The target is L-fucose mutarotase.

Target sequence: MLKGIPPIIQPDLLKILSEMGHGDAIVLADAHFPAESVGVRSHVIRYDGQPIEPLLDAVLQLIPLDQYTEHPVLLMDKVPGDTVDTPIWDRYRQVIDRHEPGKQAGIGMLERFAFYEEAGRSYCIVATGEQSQYANIIIRKGVIR

Starting binder sequence: SQDEEDQAELERLQQAAARIDEELGPGPSPSPEYREGREEYRRLYARLKRVERRMARAAARRQ

Structure prediction before any mutation:
């Protein structure tokens, strides 16, 4: 455990976050997401006991959102016709607003297969225990200022 | 009416997308069948979003 590092960030994730360069992405994946199948070319690390929201908060304490892309944060849109509520998206907007005010308005939405393709290009996929549907989130690392 | 036509088209597109979703399964694949279905899904999704935007504009005008 290190001063200035949120305790939820274990050594494996700290290593990943430090290794990421400008423009590299990390996925915080819910329990429904096929992390191993999608992340064939990615680091895949498992946080099965953790929800995404506090992990997102901790990650954003350590890395900035990319400043040069329109959507440094991406969510997976519902499949057509699905009426499931997604209150976790509002919680994500609140977390992002706390760390980078205004960036919560720039969250992008990808349909399911586009999301899988984008996630497969990420540096790391963190497989979490988040049970909420449609809770997957992609974060692109910015330049540290 | 245009509203009824838009709603019917939306429902048809949702059903077509759902069928492709079932056929593609839970994850990406290098198979030609996956690639073909993936491209069809992309086209349907884009069309579905255009219909949704048209319906949203029509609803805004009725206020």
């Amino acid at each position: 455990m290190l001063k200035g590092i949120p305790p939820i960030i274990q050594p494996d994730l700290l290593k990943i976050l430090s290794e990421m360069g400008h423009g590299d992405a990390i996925v915080l994946a819910d329990a429904h997401f096929p992390a191993e199948s999608v992340g064939v070319r990615s680091h895949v690390i498992r946080y099965d006991g953790q929800p995404i929201e506090p992990l997102l908060d901790a990650v954003l304490q350590l890395i900035p959102l990319d400043q040069y892309t329109e959507h440094p944060v991406l969510l997976m849109d519902k499949v057509p016709g699905d009426t499931v509520d997604t209150p976790i998206w509002d919680r994500y907007r609140q977390v992002i607003d706390r760390h980078e005010p205004g960036k919560q308005a720039g969250i992008g939405m990808l349909e399911r297969f586009a999301f899988y393709e984008e996630a497969g290009r990420s540096y790391c996929i963190v497989a979490t225990g988040e049970q909420s549907q449609y809770a997957n989130i992609i974060i692109r690392k910015g330049v540290i200022r | 009416s245009q509203d009824e036509e838009d709603q019917a088209e939306l429902e048809r597109l949702q059903q077509a997308a759902a069928r492709i979703d079932e056929e593609l399964g839970p994850g990406p694949s290098p198979s030609p069948e996956y690639r073909e279905g993936r491209e069809e899904y992309r086209r349907l999704y884009a069309r579905l979003k255009r219909v949704e935007r048209r319906m949203a504009r029509a609803a805004a005008r009725r206020q």

Every structure and binding outcome described here is predicted by computation rather than measured.

## Round 1: D21N+P28V

What verdict would you give D21N+P28V for binding the target?

Favourable; predicted binding goes up, and this becomes the running best. In binder helix 1, Asn21 trades Asp21's salt bridge with target Arg112 for hydrogen bonding and also rests against target Val79. In the binder's loop, Pro28 touched target Val38, whereas Val28 meets target Ser37 and Tyr116. Binder Gly27 gains a backbone hydrogen bond to Arg112, and binder Tyr45 settles against target Asp77. Neither edit can be credited alone.

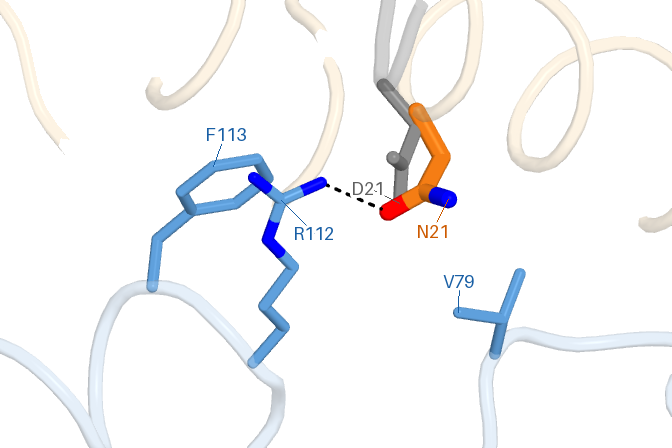
D21N beside target Val79, Arg112 and Phe113, with the old side chain gray, the new one orange and target residues blue. In every panel, a dashed line is a polar contact in that particular model; the description keeps to bonds found in a majority of the models.

## Round 2: A17M

How would binding shift if the binder took on A17M?

It would likely weaken, so Ala17 stays. Either side chain at this helix 1 position touches target Pro80, but with methionine, binder Tyr41 loses its packing against Pro80 and binder Tyr45 its packing against target Asp77. The added bulk may unsettle its neighbours.

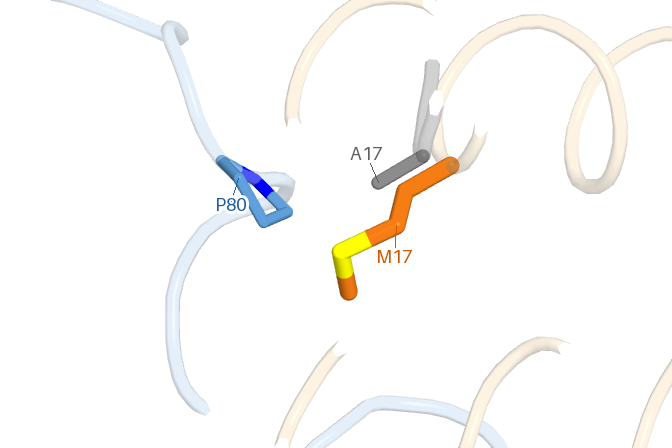
A17M beside target Pro80.

## Round 3: R38A

How does R38A alter the interaction between binder and target?

The predicted interaction is enhanced, and R38A joins the running best. In binder helix 2, Arg38 lay against target Phe113 and formed a salt bridge with target Glu117. Alanine keeps only the Phe113 contact. Perhaps the salt bridge does not repay the cost of holding a long, flexible, charged side chain there.

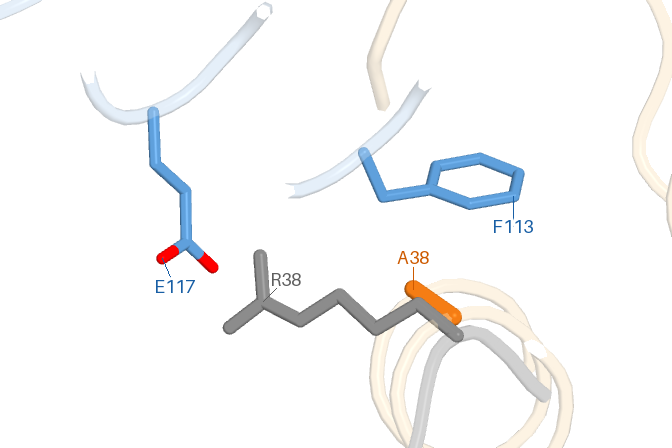
R38A with target Phe113 and Glu117.

## Round 4: G27P+Y34W

What is your verdict on G27P+Y34W?

Unfavourable; modelled binding goes down, and neither edit is kept. In the binder's loop, Pro27 touches target Val38 and Tyr116, but the backbone hydrogen bonds from positions 25 and 27 to target Arg112 disappear. In helix 2, Trp34 retains Tyr34's contact with target Phe113 and adds Glu117. Proline's restricted backbone may reshape the loop, though the tryptophan could also contribute.

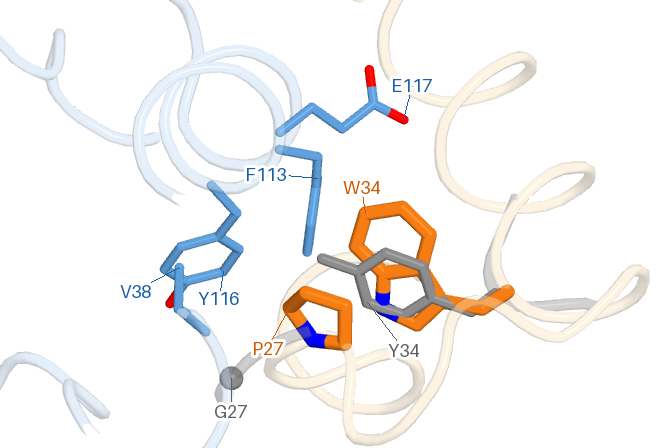
G27P+Y34W, with the old binder laid onto the new pose, near target Val38, Phe113, Tyr116 and Glu117.

## Round 5: Q14S

How would binding respond to Q14S?

It would probably not shift, and the running best keeps Gln14. In binder helix 1, glutamine touches target Pro80 and Gly81, while serine reaches only Pro80. The Gly81 contact therefore seems to add little.

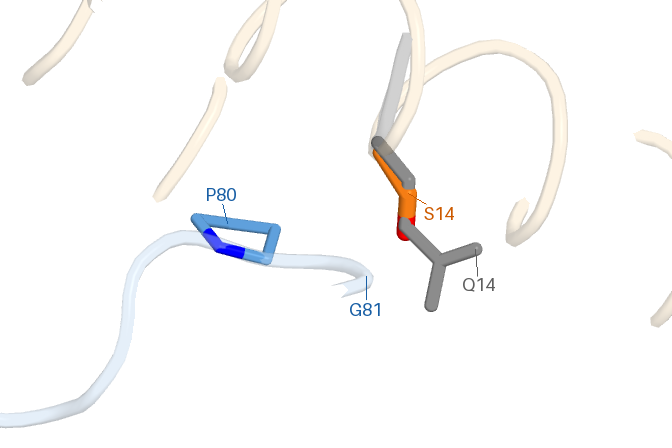
Q14S beside target Pro80 and Gly81.

## Round 6: N21Q

What does N21Q do to the interaction?

The computed interaction is greatly diminished, so Asn21 stays. Binder Gln21 still touches target Val79 and hydrogen-bonds to target Arg112, but the backbone hydrogen bonds linking binder positions 21 and 27 with Arg112 are lost. An extra methylene apparently places the same amide poorly for this network.

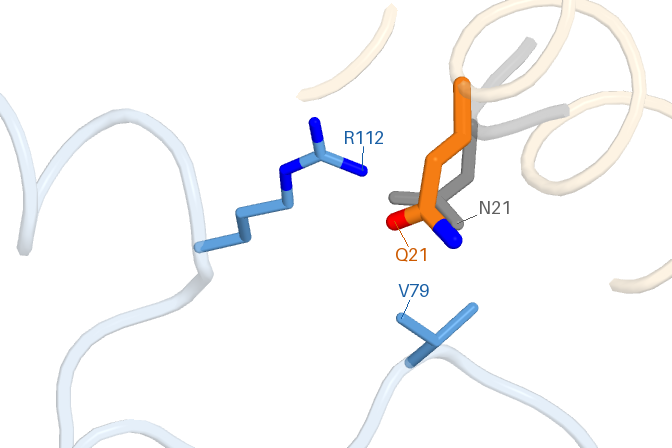
N21Q with target Val79 and Arg112.

## Round 7: Y45R

How would you judge Y45R for binding the target?

Strongly unfavourable; predicted binding drops steeply, and Tyr45 stays. This binder helix 2 tyrosine hydrogen-bonds to target Asp77 and lies against both Asp77 and Glu111. Arginine makes a salt bridge with Asp77 and touches target Pro80 and Glu111, yet binder Gly27 loses its bond to target Arg112. Complementary charge seems a poor substitute for tyrosine's shape.

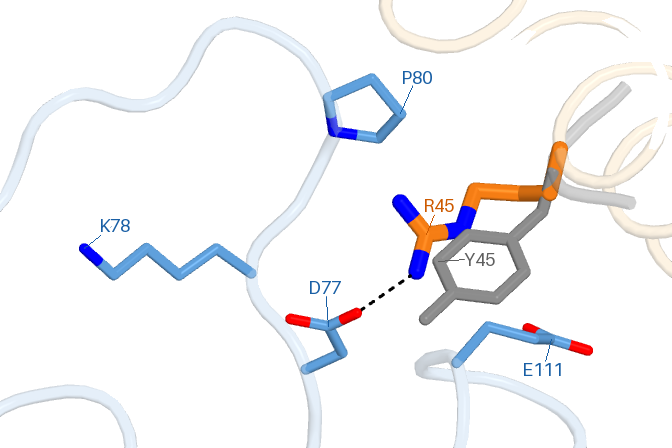
Y45R among target Asp77, Lys78, Pro80 and Glu111.

## Round 8: G25Y

How would binding shift with G25Y?

It would likely weaken, so Gly25 stays. This binder loop glycine makes a backbone hydrogen bond to target Arg112. Tyrosine only grazes that arginine, and binder Gly27 loses its bond too. Glycine allows backbone angles that other residues resist, and the loop may depend on them.

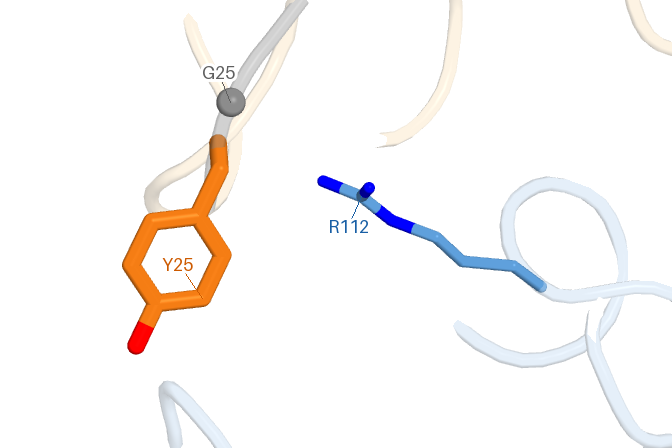
G25Y beside target Arg112.

## Round 9: Y45H

How does Y45H alter the interaction?

The modelled interaction is sharply diminished, and the edit is dropped. Binder His45 keeps tyrosine's hydrogen bond to target Asp77 and its contact with target Glu111, but leans on target Pro80 in place of Asp77. Binder Gly27 again lets go of target Arg112. A hydrogen bond from a smaller ring appears insufficient.

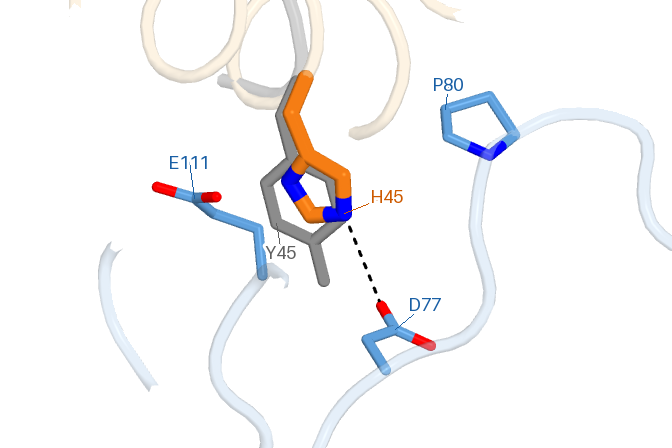
Y45H with target Asp77, Pro80 and Glu111.

## Round 10: A17E+G25S

What verdict would you give A17E+G25S?

Strongly unfavourable; predicted binding falls a long way, and neither edit is kept. Binder Ala17 touched target Pro80, whereas Glu17 forms a salt bridge with target Arg112 and meets Phe113. Binder Ser25 loses glycine's bond to Arg112 and only brushes target Ser37. The binder shifts, taking its Gln14 off target Pro80 and Gly81 and its Asn21 off target Val79. The new charge may pull helix 1 out of place, but the loop edit could also be responsible.

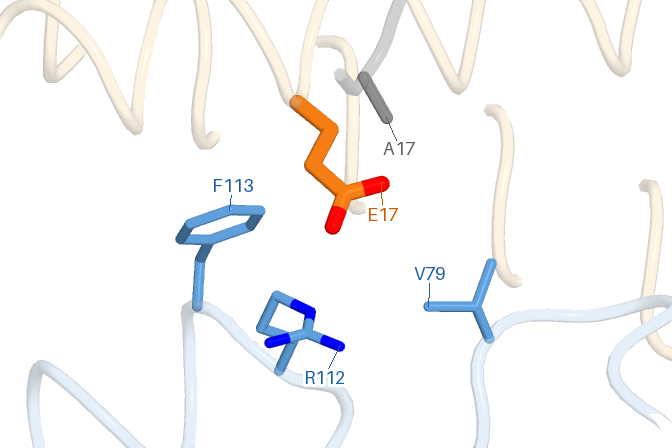
A17E, with the old binder laid onto the new pose, near target Val79, Arg112 and Phe113.

## Round 11: A38L+Y45F

How would binding shift if the binder took on A38L+Y45F?

It would likely weaken greatly, and the running best stands. Binder Ala38 touched target Phe113, and binder Tyr45 engaged target Asp77 and Glu111. The edited binder cannot be placed reliably, so no new contacts explain the result. Phenylalanine lacks tyrosine's hydrogen-bonding hydroxyl and leucine adds bulk; either could matter.

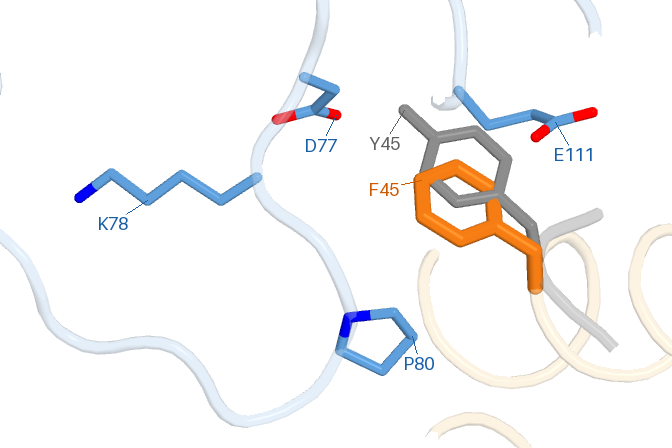
Y45F with target Asp77, Lys78, Pro80 and Glu111.

## Round 12: N21R

What effect does N21R have on the interaction?

The predicted interaction is greatly diminished, so Asn21 stays. Binder Arg21 lies against target Val79 and Phe113 but loses asparagine's hydrogen bonding to target Arg112. Binder Gly27 also releases Arg112, and binder Ala17 and Tyr41 leave target Pro80. A long, positive side chain plausibly sits badly beside the target's own arginine.

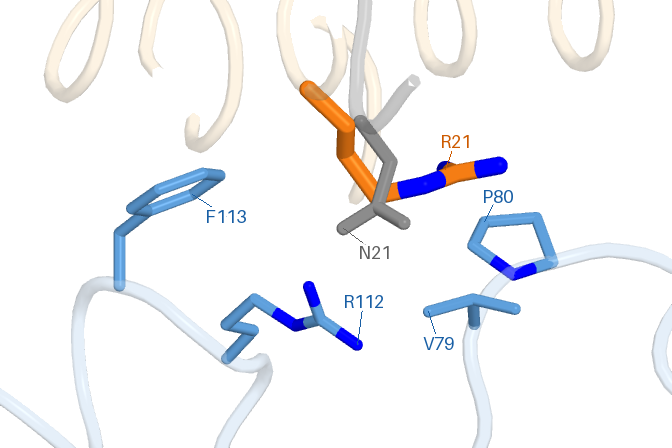
N21R among target Val79, Pro80, Arg112 and Phe113.

## Round 13: N21S+Y41F

What is your verdict on N21S+Y41F?

Unfavourable; computed binding goes down, and both edits are dropped. Binder Ser21 preserves asparagine's contacts with target Val79 and Arg112. In binder helix 2, Phe41 meets target Pro80, Glu111 and Phe113 just as Tyr41 did. The visible loss is binder Gly27's bond to Arg112, and the contacts do not reveal which edit causes it.

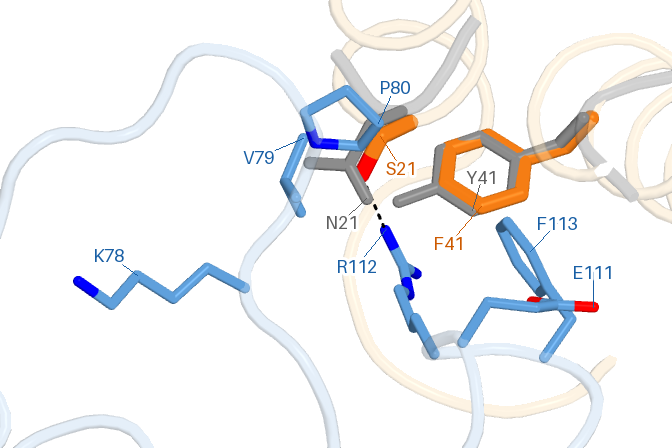
N21S+Y41F with target Lys78, Val79, Pro80, Glu111, Arg112 and Phe113.

## Round 14: E5R

How would binding respond to E5R?

It would probably not shift, and Glu5 stays. Neither side chain at this position early in binder helix 1 makes lasting contact with the target, which presumably explains why reversing the charge matters so little.

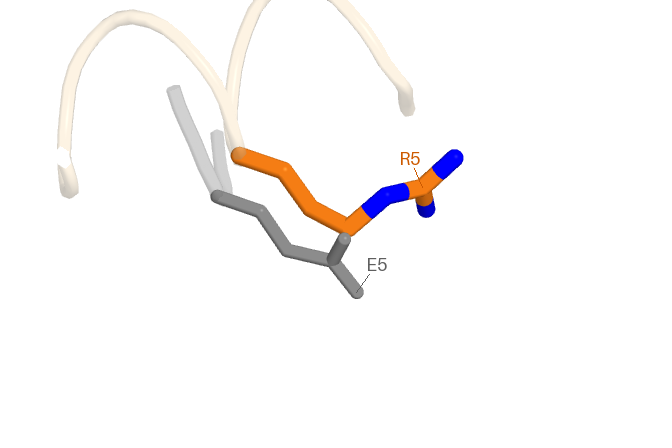
E5R, with no target residue close enough to draw.

## Round 15: N21M+A38R

How does N21M+A38R alter the interaction?

The modelled interaction is severely diminished, and neither edit is kept. Binder Met21 touches target Val79, Arg112 and Phe113 without asparagine's hydrogen bonds. Binder Gly25 and Gly27 also lose theirs to Arg112, although binder Pro26 gains a backbone bond to target Tyr116. Binder Arg38 restores the salt bridge with target Glu117, but round 3 favoured alanine there, so both edits may cost something.

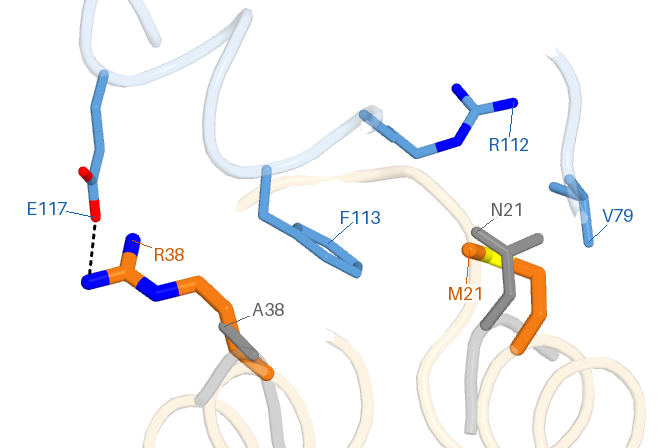
N21M+A38R with target Val79, Arg112, Phe113 and Glu117.

## Round 16: L48A

How would you judge L48A for binding the target?

Favourable; predicted binding goes up, and L48A joins the running best. In binder helix 2, Leu48 rested on target Pro80, which alanine scarcely reaches. However, binder Tyr45 now meets Pro80, and binder Arg42 meets target Glu111. Removing bulk may let the helix seat more closely.

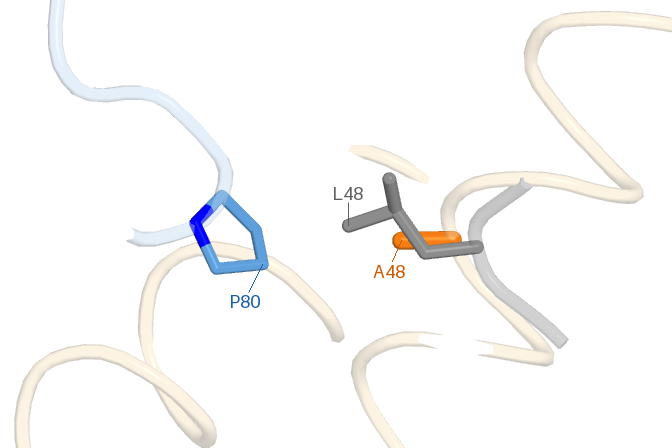
L48A beside target Pro80.

## Round 17: V28W

How would binding shift with V28W?

It would likely weaken, so Val28 stays. In the binder's loop, tryptophan keeps valine's contacts with target Ser37 and Tyr116 and adds target Val38 and Phe113. These contacts do not explain the decline, though fitting so large a ring might strain the loop.

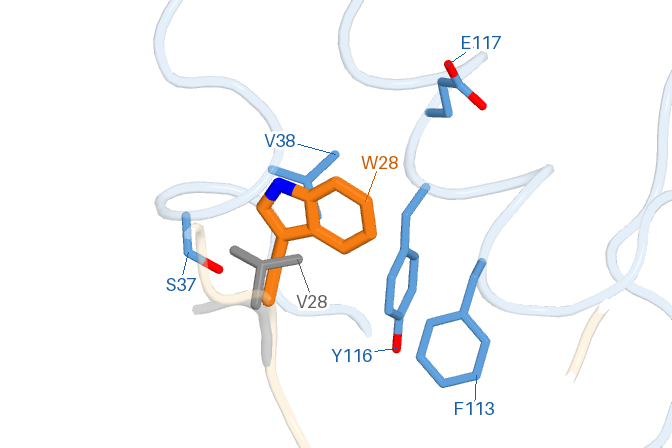
V28W among target Ser37, Val38, Phe113, Tyr116 and Glu117.

## Round 18: G25E+Y45N

What does G25E+Y45N do to the interaction?

The computed interaction is greatly diminished, and the running best stands. Binder Glu25 has no stable target contact, and the bonds from loop positions 25 and 27 to target Arg112 vanish. Binder Asn45 loses tyrosine's bond to target Asp77 and only skims Pro80 and Glu111. New salt bridges from binder Arg42 to target Glu111 and Glu117 do not compensate. Each position suffered from single edits earlier, so both probably contribute.

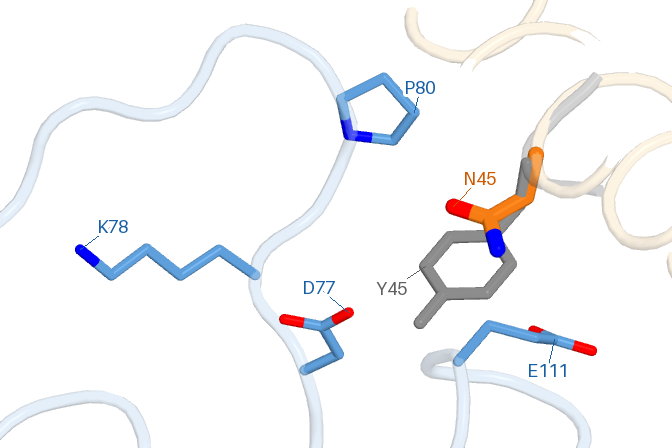
Y45N with target Asp77, Lys78, Pro80 and Glu111.

## Round 19: Q14M

What verdict would you give Q14M?

Unfavourable; predicted binding goes down, and Gln14 stays. Binder Met14 touches target Pro80 and Gly81 as glutamine did. Binder Tyr41 leaves Pro80 while binder Ala48 meets it, and binder Arg42 gains salt bridges with target Glu111 and Glu117. These mixed changes offer no clear cause, although the tolerance of serine suggests a preference for polar residues here.

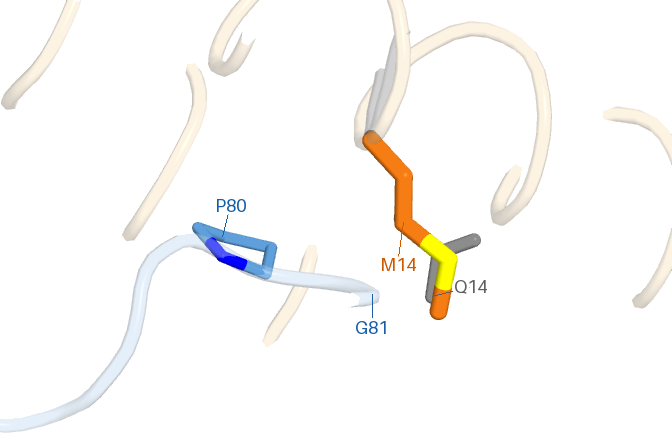
Q14M beside target Pro80 and Gly81.

## The final design

The overall best carries D21N+P28V+R38A+L48A. It is predicted to bind far better than the starting design, and its interface is modelled with confidence.

Final binder sequence: SQDEEDQAELERLQQAAARINEELGPGVSPSPEYREGAEEYRRLYARAKRVERRMARAAARRQ

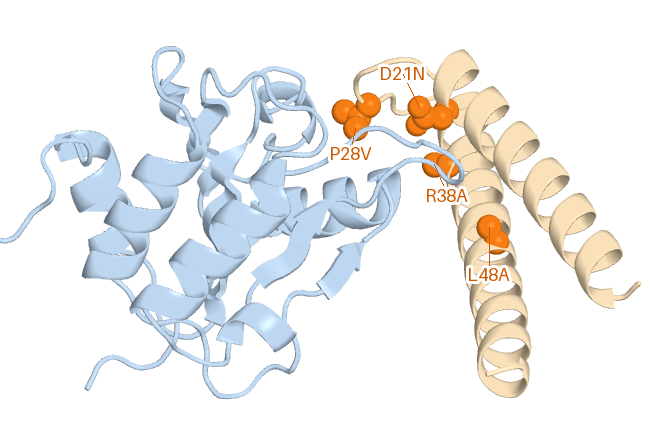
The whole final complex, with the target pale blue, the binder pale orange and the side chains that differ from the start as orange spheres.

## What this target wants from a binder

The predictions favour a hydrogen-bond network around target Arg112, supplied by binder Asn21, Gly25 and Gly27. Position 21 does best with a short, neutral amide, and every design with a longer side chain there fares far worse. The loop glycines are best kept. Gly27's bond disappears in many poorer designs, even some edited only in helix 2.

They also favour tyrosine at binder position 45, where it hydrogen-bonds to target Asp77 and lies against Pro80 and Glu111, with binder Lys49 adding a salt bridge to Asp77. Target Phe113 is covered by the nonpolar and aromatic side chains of binder Leu24, Tyr34, Ala38 and Tyr41.

Around these anchors, the predictions favour modest size: alanine at binder positions 17, 38 and 48, and valine over tryptophan at 28. Polar glutamine or serine suits position 14. They argue against adding bulk near target Pro80, replacing the loop glycines or Tyr45, and assuming that an extra salt bridge or a wider contact surface means a better binder.